User: The target is Probable Fe(2+)-trafficking protein.

Target sequence: MVRSVKCIRLGCEAEGLDFPPYPGELGKRIFDNVSKEAWSQWIKHQTMLVNEMRLNLADIKARKYLASQMEAYFFGEGADQPAGYIPPDK

Starting minibinder: SKKERLLRRIEKKFAKELKKVLKKAGKKSSKVEKQFKKDLKELRKIVFKQKDIIQAEIMAEEYMEEFIKKYEKFLKKNQ

A model of the two together, with the target as the first chain:
Amino acid sequence: MVRSVKCIRLGCEAEGLDFPPYPGELGKRIFDNVSKEAWSQWIKHQTMLVNEMRLNLADIKARKYLASQMEAYFFGEGADQPAGYIPPDK
Amino acid sequence: SKKERLLRRIEKKFAKELKKVLKKAGKKSSKVEKQFKKDLKELRKIVFKQKDIIQAEIMAEEYMEEFIKKYEKFLKKNQ
């Protein structure tokens, strides 16, 4: 049986994640409100941020930055766009 | 594989962080070491579940920090 959520990003019911993708309250919030599809879109954006900004994932400041961008992406005004990045049109 | 190399690096880091916590507390704790072995198994599961290697590394770092905080809190309380 496939778990469904009211996806805040897509604005409709869609297949939810299999497990929280993050520990703590943020992970629970994502698990409850974000679909697999929306999560996949964020993962692509997160990868772009990591690569373009050369983020060190062992550095807590870098991970806090990514967490804040994730919160903005799903629950706020949107995530940062690094210089020279052009979002996929489709 | 990339995941296996990530796991070896994270496991070494986690073990080093545990040693630092125990040294700072000035004592050994069989309860903490026992819990560490359980948490290490959980960390491996978390990493292997991730399809994306960048997300796997992020989750490994985040969960490792949560586990270390748990050990620090336990050692402080039982000092």
């Amino acid at each position: 049986m496939v778990r469904s959520v009211k996806c805040i990003r897509l604005g409709c019911e869609a297949e939810g994640l299999d497990f929280p993708p993050y520990p703590g309250e943020l992970g629970k919030r994502i698990f409850d409100n974000v679909s697999k599809e929306a999560w996949s879109q964020w993962i692509k954006h997160q990868t772009m941020l990591v690569n373009e900004m050369r983020l060190n994932l062992a550095d807590i400041k870098a991970r806090k930055y990514l967490a804040s961008q994730m919160e903005a992406y799903f629950f706020g005004e949107g995530a940062d766009q690094p210089a020279g990045y052009i979002p996929p049109d489709k | 594989s990339k995941k296996e190399r990530l796991l070896r690096r994270i496991e070494k880091k986690f073990a080093k962080e545990l040693k630092k916590v125990l040294k700072k507390a000035g004592k050994k704790s069989s309860k903490v070491e026992k819990q560490f072995k359980k948490d290490l198994k959980e960390l491996r599961k978390i990493v292997f579940k991730q399809k994306d290697i960048i997300q796997a590394e992020i989750m490994a770092e985040e969960y490792m920090e949560e586990f270390i905080k748990k050990y620090e809190k336990f050692l402080k309380k039982n000092q």

Model: All structures and binding outcomes here are computed predictions, not measurements.

User: The first mutant changes binder isoleucine 58 to proline, glutamate 62 to arginine and glutamate 65 to aspartate. How does it fare?

Model: Ile58 rests against target Tyr22, Gln46 and Leu57, and both glutamates form salt bridges with target Arg63. The mutant ranks far worse, leaving the starting design as the incumbent. It cannot be placed reliably on the target. Proline may disrupt the third helix and arginine may repel Arg63, but their effects are not separated.

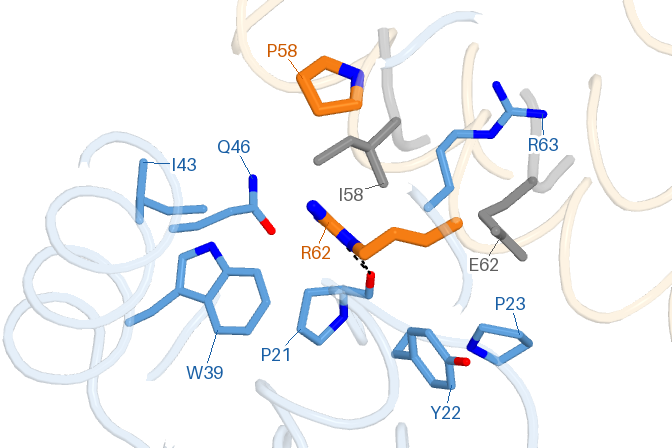
Glutamate 62 to arginine and isoleucine 58 to proline, with old side chains gray, new ones orange, and target residues including Tyr22, Gln46 and Arg63 blue. Only one of the repeated predictions is pictured each time, with dashes for its possible hydrogen bonds; the text follows the consensus of the predictions, so the two can differ.

User: What about isoleucine 58 to valine, tyrosine 63 to threonine and glutamate 65 to isoleucine?

Model: Ile58 and Glu65 have the contacts just described, and Tyr63 meets target Pro23. Predicted binding is about the same, so the incumbent stays. Val58 keeps only target Leu57, while Thr63 and Ile65 graze their partners. Binder Met59 gains Pro23, perhaps compensating.

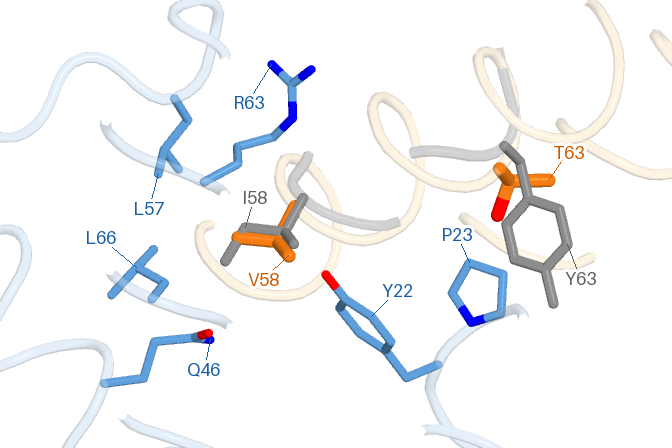
Isoleucine 58 to valine and tyrosine 63 to threonine, near target Tyr22, Pro23 and Leu57.

User: And isoleucine 46 to methionine with glutamate 61 to tyrosine?

Model: Ile46, in the second helix, has no stable target contact; Glu61, in the third, touches target Ala58 and pairs with Arg63. This mutant comes out ahead in the prediction and becomes the incumbent. Tyr61 lies against target Leu57, Ala58 and Arg63, while Met46 finds no partner. The ring's broad packing plausibly outweighs the lost salt bridge, though either mutation could contribute.

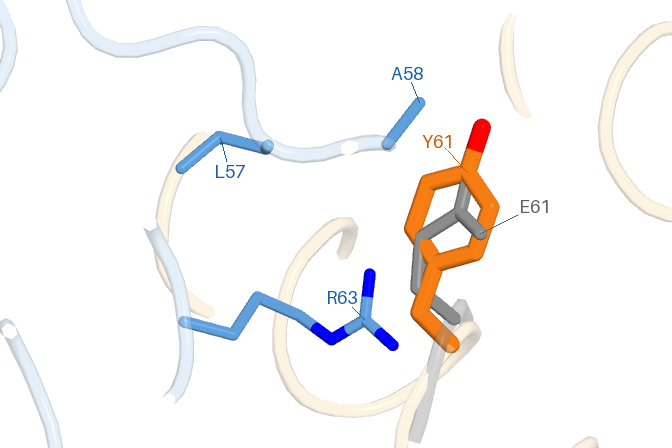
Glutamate 61 to tyrosine, beside target Leu57, Ala58 and Arg63.

User: How about glutamine 50 to isoleucine, methionine 59 to glutamine and tyrosine 63 to phenylalanine?

Model: Gln50 and Met59 brush target Phe19. Tyr63 hydrogen-bonds to the backbone of target Pro20 and leans on Tyr22 and Pro23. The mutant is inferior by the score. Ile50 and Phe63 lose steady contact, Gln59 only skims the target, and binder Ile58 and Glu62 lose Tyr22. Removing the tyrosine hydroxyl may loosen the hold on this target loop.

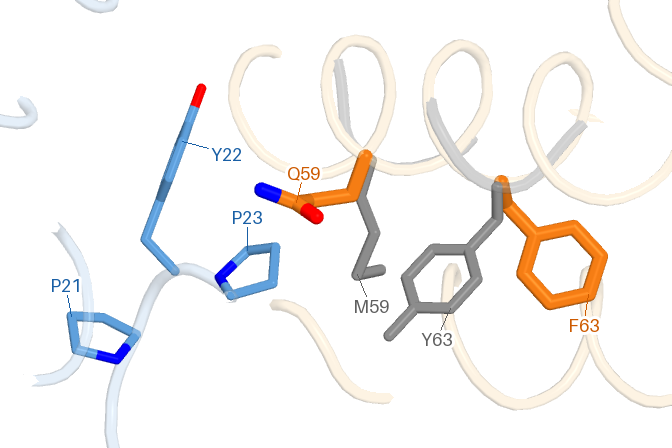
Tyrosine 63 to phenylalanine and methionine 59 to glutamine near target Pro21, Tyr22 and Pro23, with the old binder overlaid on the new pose.

User: What happens with aspartate 52 to valine and glutamine 55 to tryptophan?

Model: Both original residues touch target Ile43, and Gln55 also meets Trp39 and hydrogen-bonds to Gln46 and the Pro21 backbone. Predicted binding is much weaker. Val52 keeps Ile43, while Trp55 packs into the site without either hydrogen bond, and binder Ile54 and Ile58 lose some packing. Bulk seems a poor substitute for a well-placed amide.

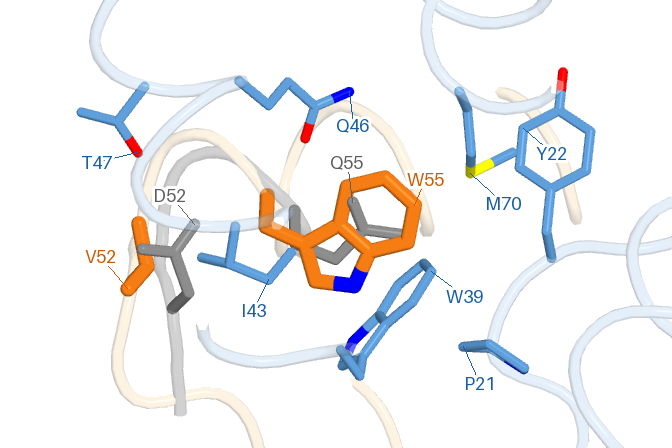
Glutamine 55 to tryptophan and aspartate 52 to valine, near target Pro21, Trp39, Ile43 and Gln46.

User: And lysine 49 to serine, glutamate 62 to serine and glutamate 66 to aspartate?

Model: Lys49 contacts target Phe19, Glu62 contacts Tyr22, Pro23 and Arg63, and Glu66 contacts Pro23. The mutant ranks better and takes over as incumbent. Ser62 gives up the Arg63 salt bridge, but the loop contacts persist, and binder Met46 now reaches Phe19. Shorter side chains may let the target loop settle more comfortably.

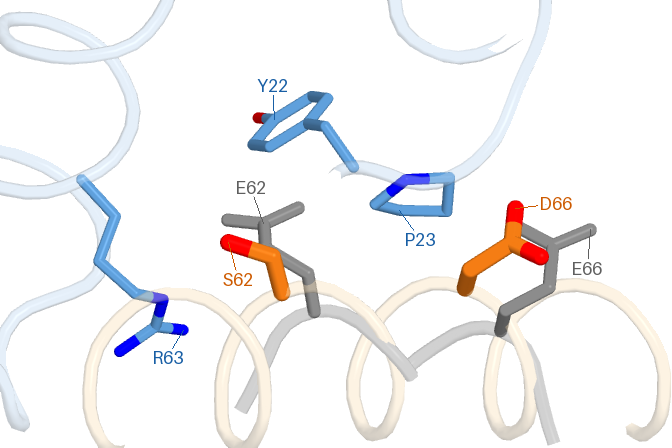
Glutamate 62 to serine and glutamate 66 to aspartate, beside target Tyr22, Pro23 and Arg63.

User: What of isoleucine 58 to glutamine, tyrosine 63 to phenylalanine and glutamate 65 to lysine?

Model: Ile58 sits against target Gln46, Leu57 and Leu66, Tyr63 bonds to the Pro20 backbone, and Glu65 meets Ile60 and Arg63. This one comes out behind in the prediction. Gln58 makes only glancing contacts, Phe63 packs without the hydrogen bond, and Lys65 keeps Ile60 but loses the salt bridge. Any of these losses could matter.

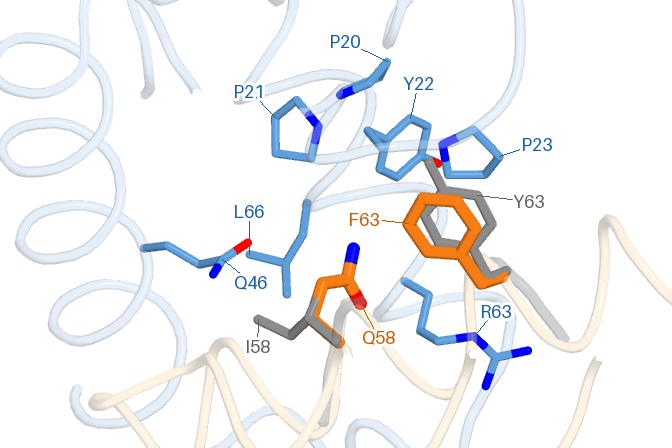
Tyrosine 63 to phenylalanine and isoleucine 58 to glutamine, near target Pro20, Tyr22, Gln46 and Leu66.

User: How do lysine 31 to methionine and lysine 69 to glutamate fare?

Model: Neither lysine has a lasting target contact. The mutant is superior by the score, and both mutations carry forward. The new residues do not engage the target either, so contacts leave the gain unexplained.

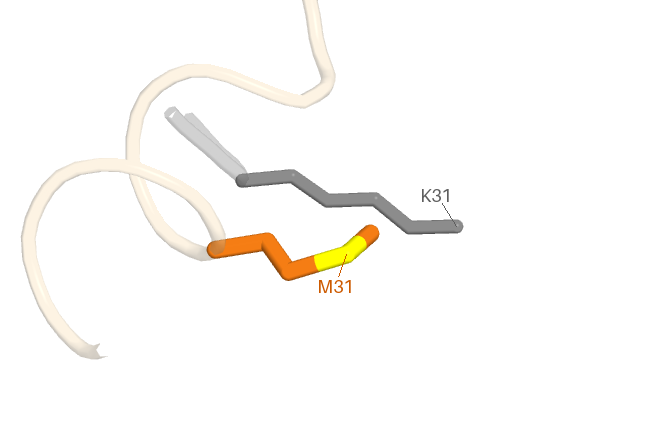
Lysine 31 to methionine, with no target residue close enough to draw.

User: What about aspartate 52 to serine, isoleucine 53 to methionine and lysine 77 to alanine?

Model: Only Asp52, in a binder loop, engages the target, touching Ile43 and hydrogen-bonding to Thr47. Predicted binding is stronger, making this the incumbent. Ser52 just grazes those partners, and Met53 and Ala77 have none, but binder Ile54 gains target Leu57. The start of the third helix may be better seated.

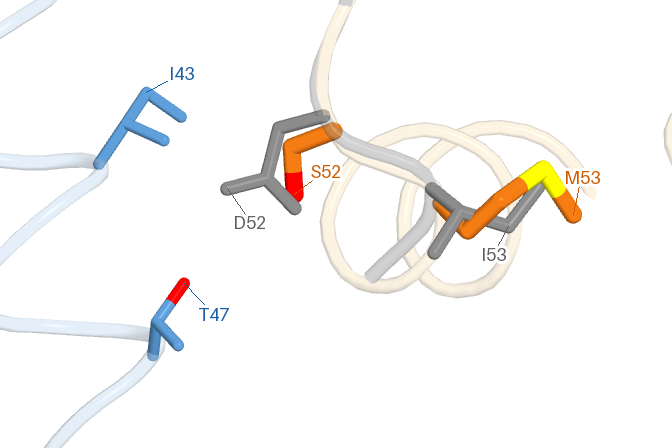
Aspartate 52 to serine and isoleucine 53 to methionine, near target Ile43 and Thr47.

User: And lysine 16 to arginine with phenylalanine 67 to methionine?

Model: Neither original residue consistently touches the target. The mutant falls far behind in the prediction. The replacements also stay off the target, yet binder Met46 and Ser49 lose target Phe19 and Tyr63 loses its Pro20 bond, although Ser62 gains one to Tyr22. Phe67 might support the binder's fold and so position the interface indirectly.

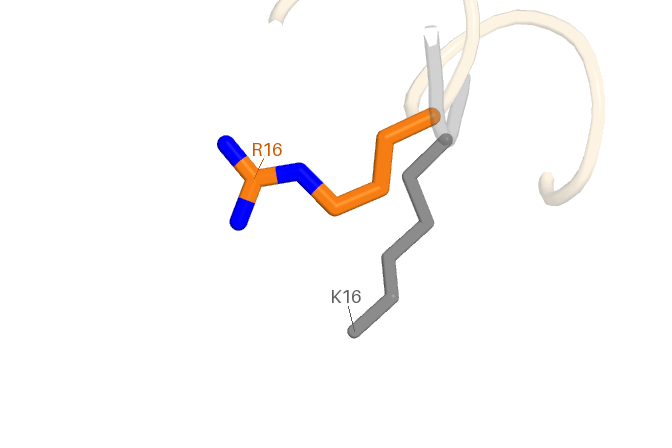
Lysine 16 to arginine, with no target residue within drawing range.

User: How about glutamate 11 to lysine, alanine 15 to threonine and glutamate 65 to aspartate?

Model: Glu11 and Ala15, in the first helix, lack stable target contacts; Glu65 pairs with target Arg63. The result ranks much worse. Asp65 keeps the salt bridge, but binder Gln55 loses its bond to target Pro21. Reaching Arg63 with a shorter side chain may shift the helix.

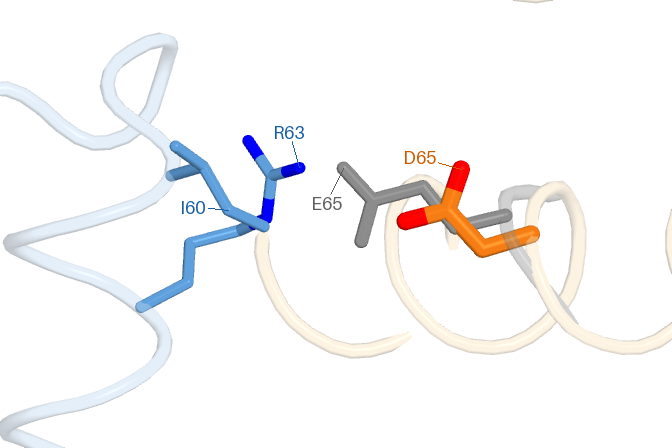
Glutamate 65 to aspartate, beside target Ile60 and Arg63.

User: What if glutamate 65 to aspartate comes with lysine 13 to leucine and serine 30 to lysine?

Model: Glu65 has its salt bridge, Lys13 brushes target Ala58, and Ser30 has no partner. This mutant is far inferior by the score. Asp65 again pairs with target Arg63, Leu13 and Lys30 make no steady contact, and binder Met46 loses target Phe19. That could also reflect a shifted binder.

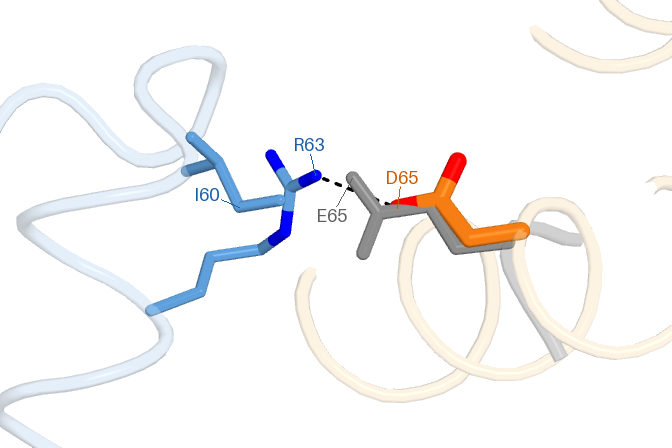
Target Ile60 and Arg63 alongside the binder's glutamate 65 to aspartate mutation.

User: And leucine 7 to phenylalanine, lysine 16 to arginine and glutamate 65 to aspartate?

Model: Of these, only Glu65 holds the target, at Arg63. Predicted binding is far weaker. The bridge survives, but binder Ile54 loses target Leu57 and Gln55 loses its Pro21 bond. Asp65 is the common suspect, though it never appears alone, and Arg16 also features in an earlier large loss.

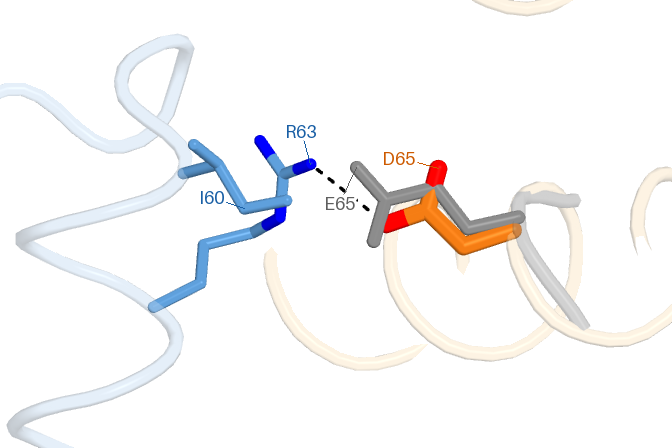
Glutamate 65 to aspartate, shown with target Ile60 and Arg63.

User: What about glutamate 57 to valine and aspartate 66 to serine?

Model: Glu57 lies against target Leu57, and Asp66 against Pro23. The ranking is essentially unchanged, and the incumbent remains. Both replacements keep those contacts, suggesting that neither depends on a negative charge.

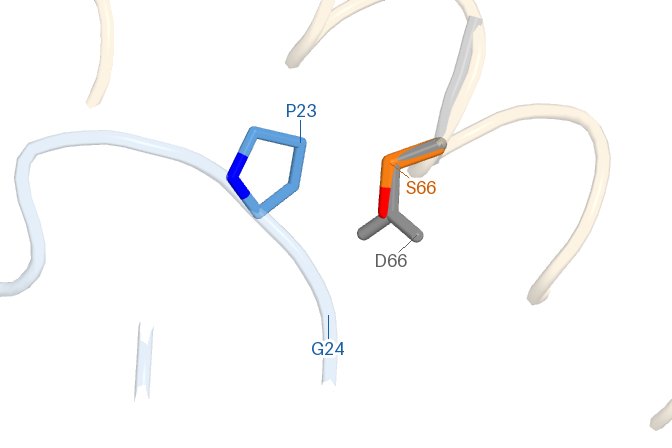
Aspartate 66 to serine, near target Pro23 and Gly24.

User: How do serine 62 to glutamate and aspartate 66 to glutamate fare?

Model: Ser62 touches target Tyr22 and Pro23, and Asp66 touches Pro23. The mutant ranks far worse. Glu62 adds a hydrogen bond to Tyr22 and a salt bridge to target Arg63, and Glu66 keeps Pro23, but binder Tyr63 loses a bond to the Tyr22 backbone. Longer side chains may crowd the loop despite their extra interactions, consistent with the earlier gain on shortening them.

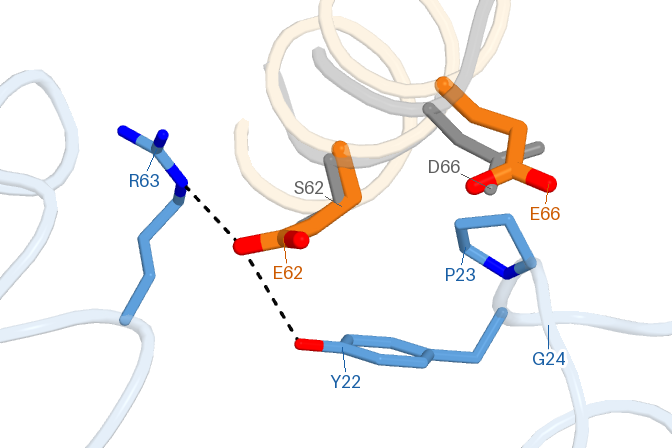
Serine 62 to glutamate and aspartate 66 to glutamate, near target Tyr22, Pro23 and Arg63.

User: And glutamine 50 to arginine with methionine 59 to glutamate?

Model: Gln50 grazes target Phe19, while Met59 rests on Phe19 and Pro21. The pair comes out far behind in the prediction. Arg50 only skims the loop, and Glu59 keeps just Pro21. Binder Ser49 also loses Phe19, and Gln55 its Pro21 bond. Charged groups probably suit this nonpolar patch poorly.

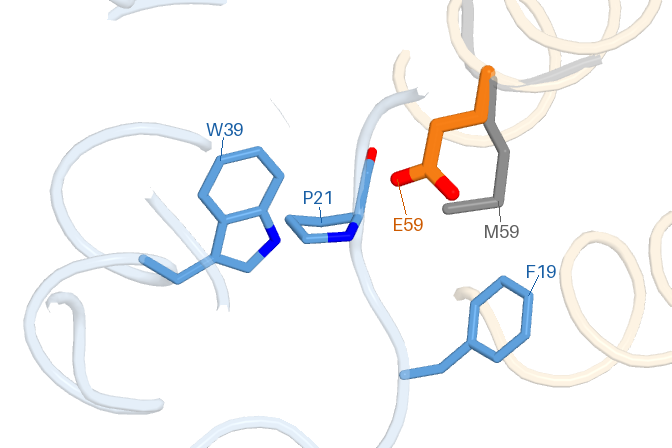
Methionine 59 to glutamate, near target Phe19, Pro21 and Trp39.

User: Which design is best overall?

Model: It is the incumbent formed by adding Ser52, Met53 and Ala77 to the earlier Met46, Tyr61, Ser49, Ser62, Asp66, Met31 and Glu69. It ranks far better than the start, with a confidently predicted interface.

Its sequence: SKKERLLRRIEKKFAKELKKVLKKAGKKSSMVEKQFKKDLKELRKMVFSQKSMIQAEIMAYSYMEDFIEKYEKFLKANQ

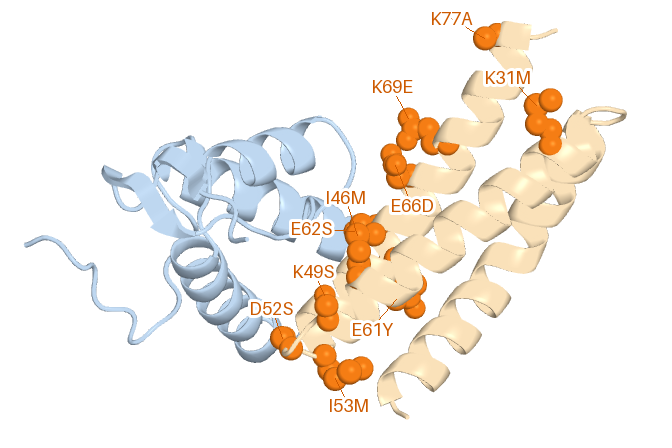
The whole final complex, with the target pale blue, the binder pale orange and side chains that differ from the start as orange spheres.

User: What does this target want from a binder?

Model: The predictions favor an interface carried by the binder's third helix. Against the target loop from Phe19 to Pro23, they favor nonpolar Met59, supported by Met46 and Ser49 from the second helix, and short side chains at 62 and 66. Binder Gln55 and Tyr63 supply an amide and a hydroxyl that bond to this loop's backbone, with Gln55 also bonding to target Gln46.

Around target Leu57, they favor hydrophobic packing from binder Ile54, Ile58 and Tyr61, while position 57 appears tolerant. Glu65 suits target Arg63, although an early mutant containing Ile65 holds level, so that bridge may be dispensable.

Because mutations come in groups, these preferences are inferences. The predictions argue against proline or glutamine at 58, tryptophan at 55, glutamate at 59, phenylalanine at 63, aspartate at 65, and long side chains at 62 and 66 together. They also caution against assuming that an extra salt bridge helps, or that a mutation outside the interface is harmless.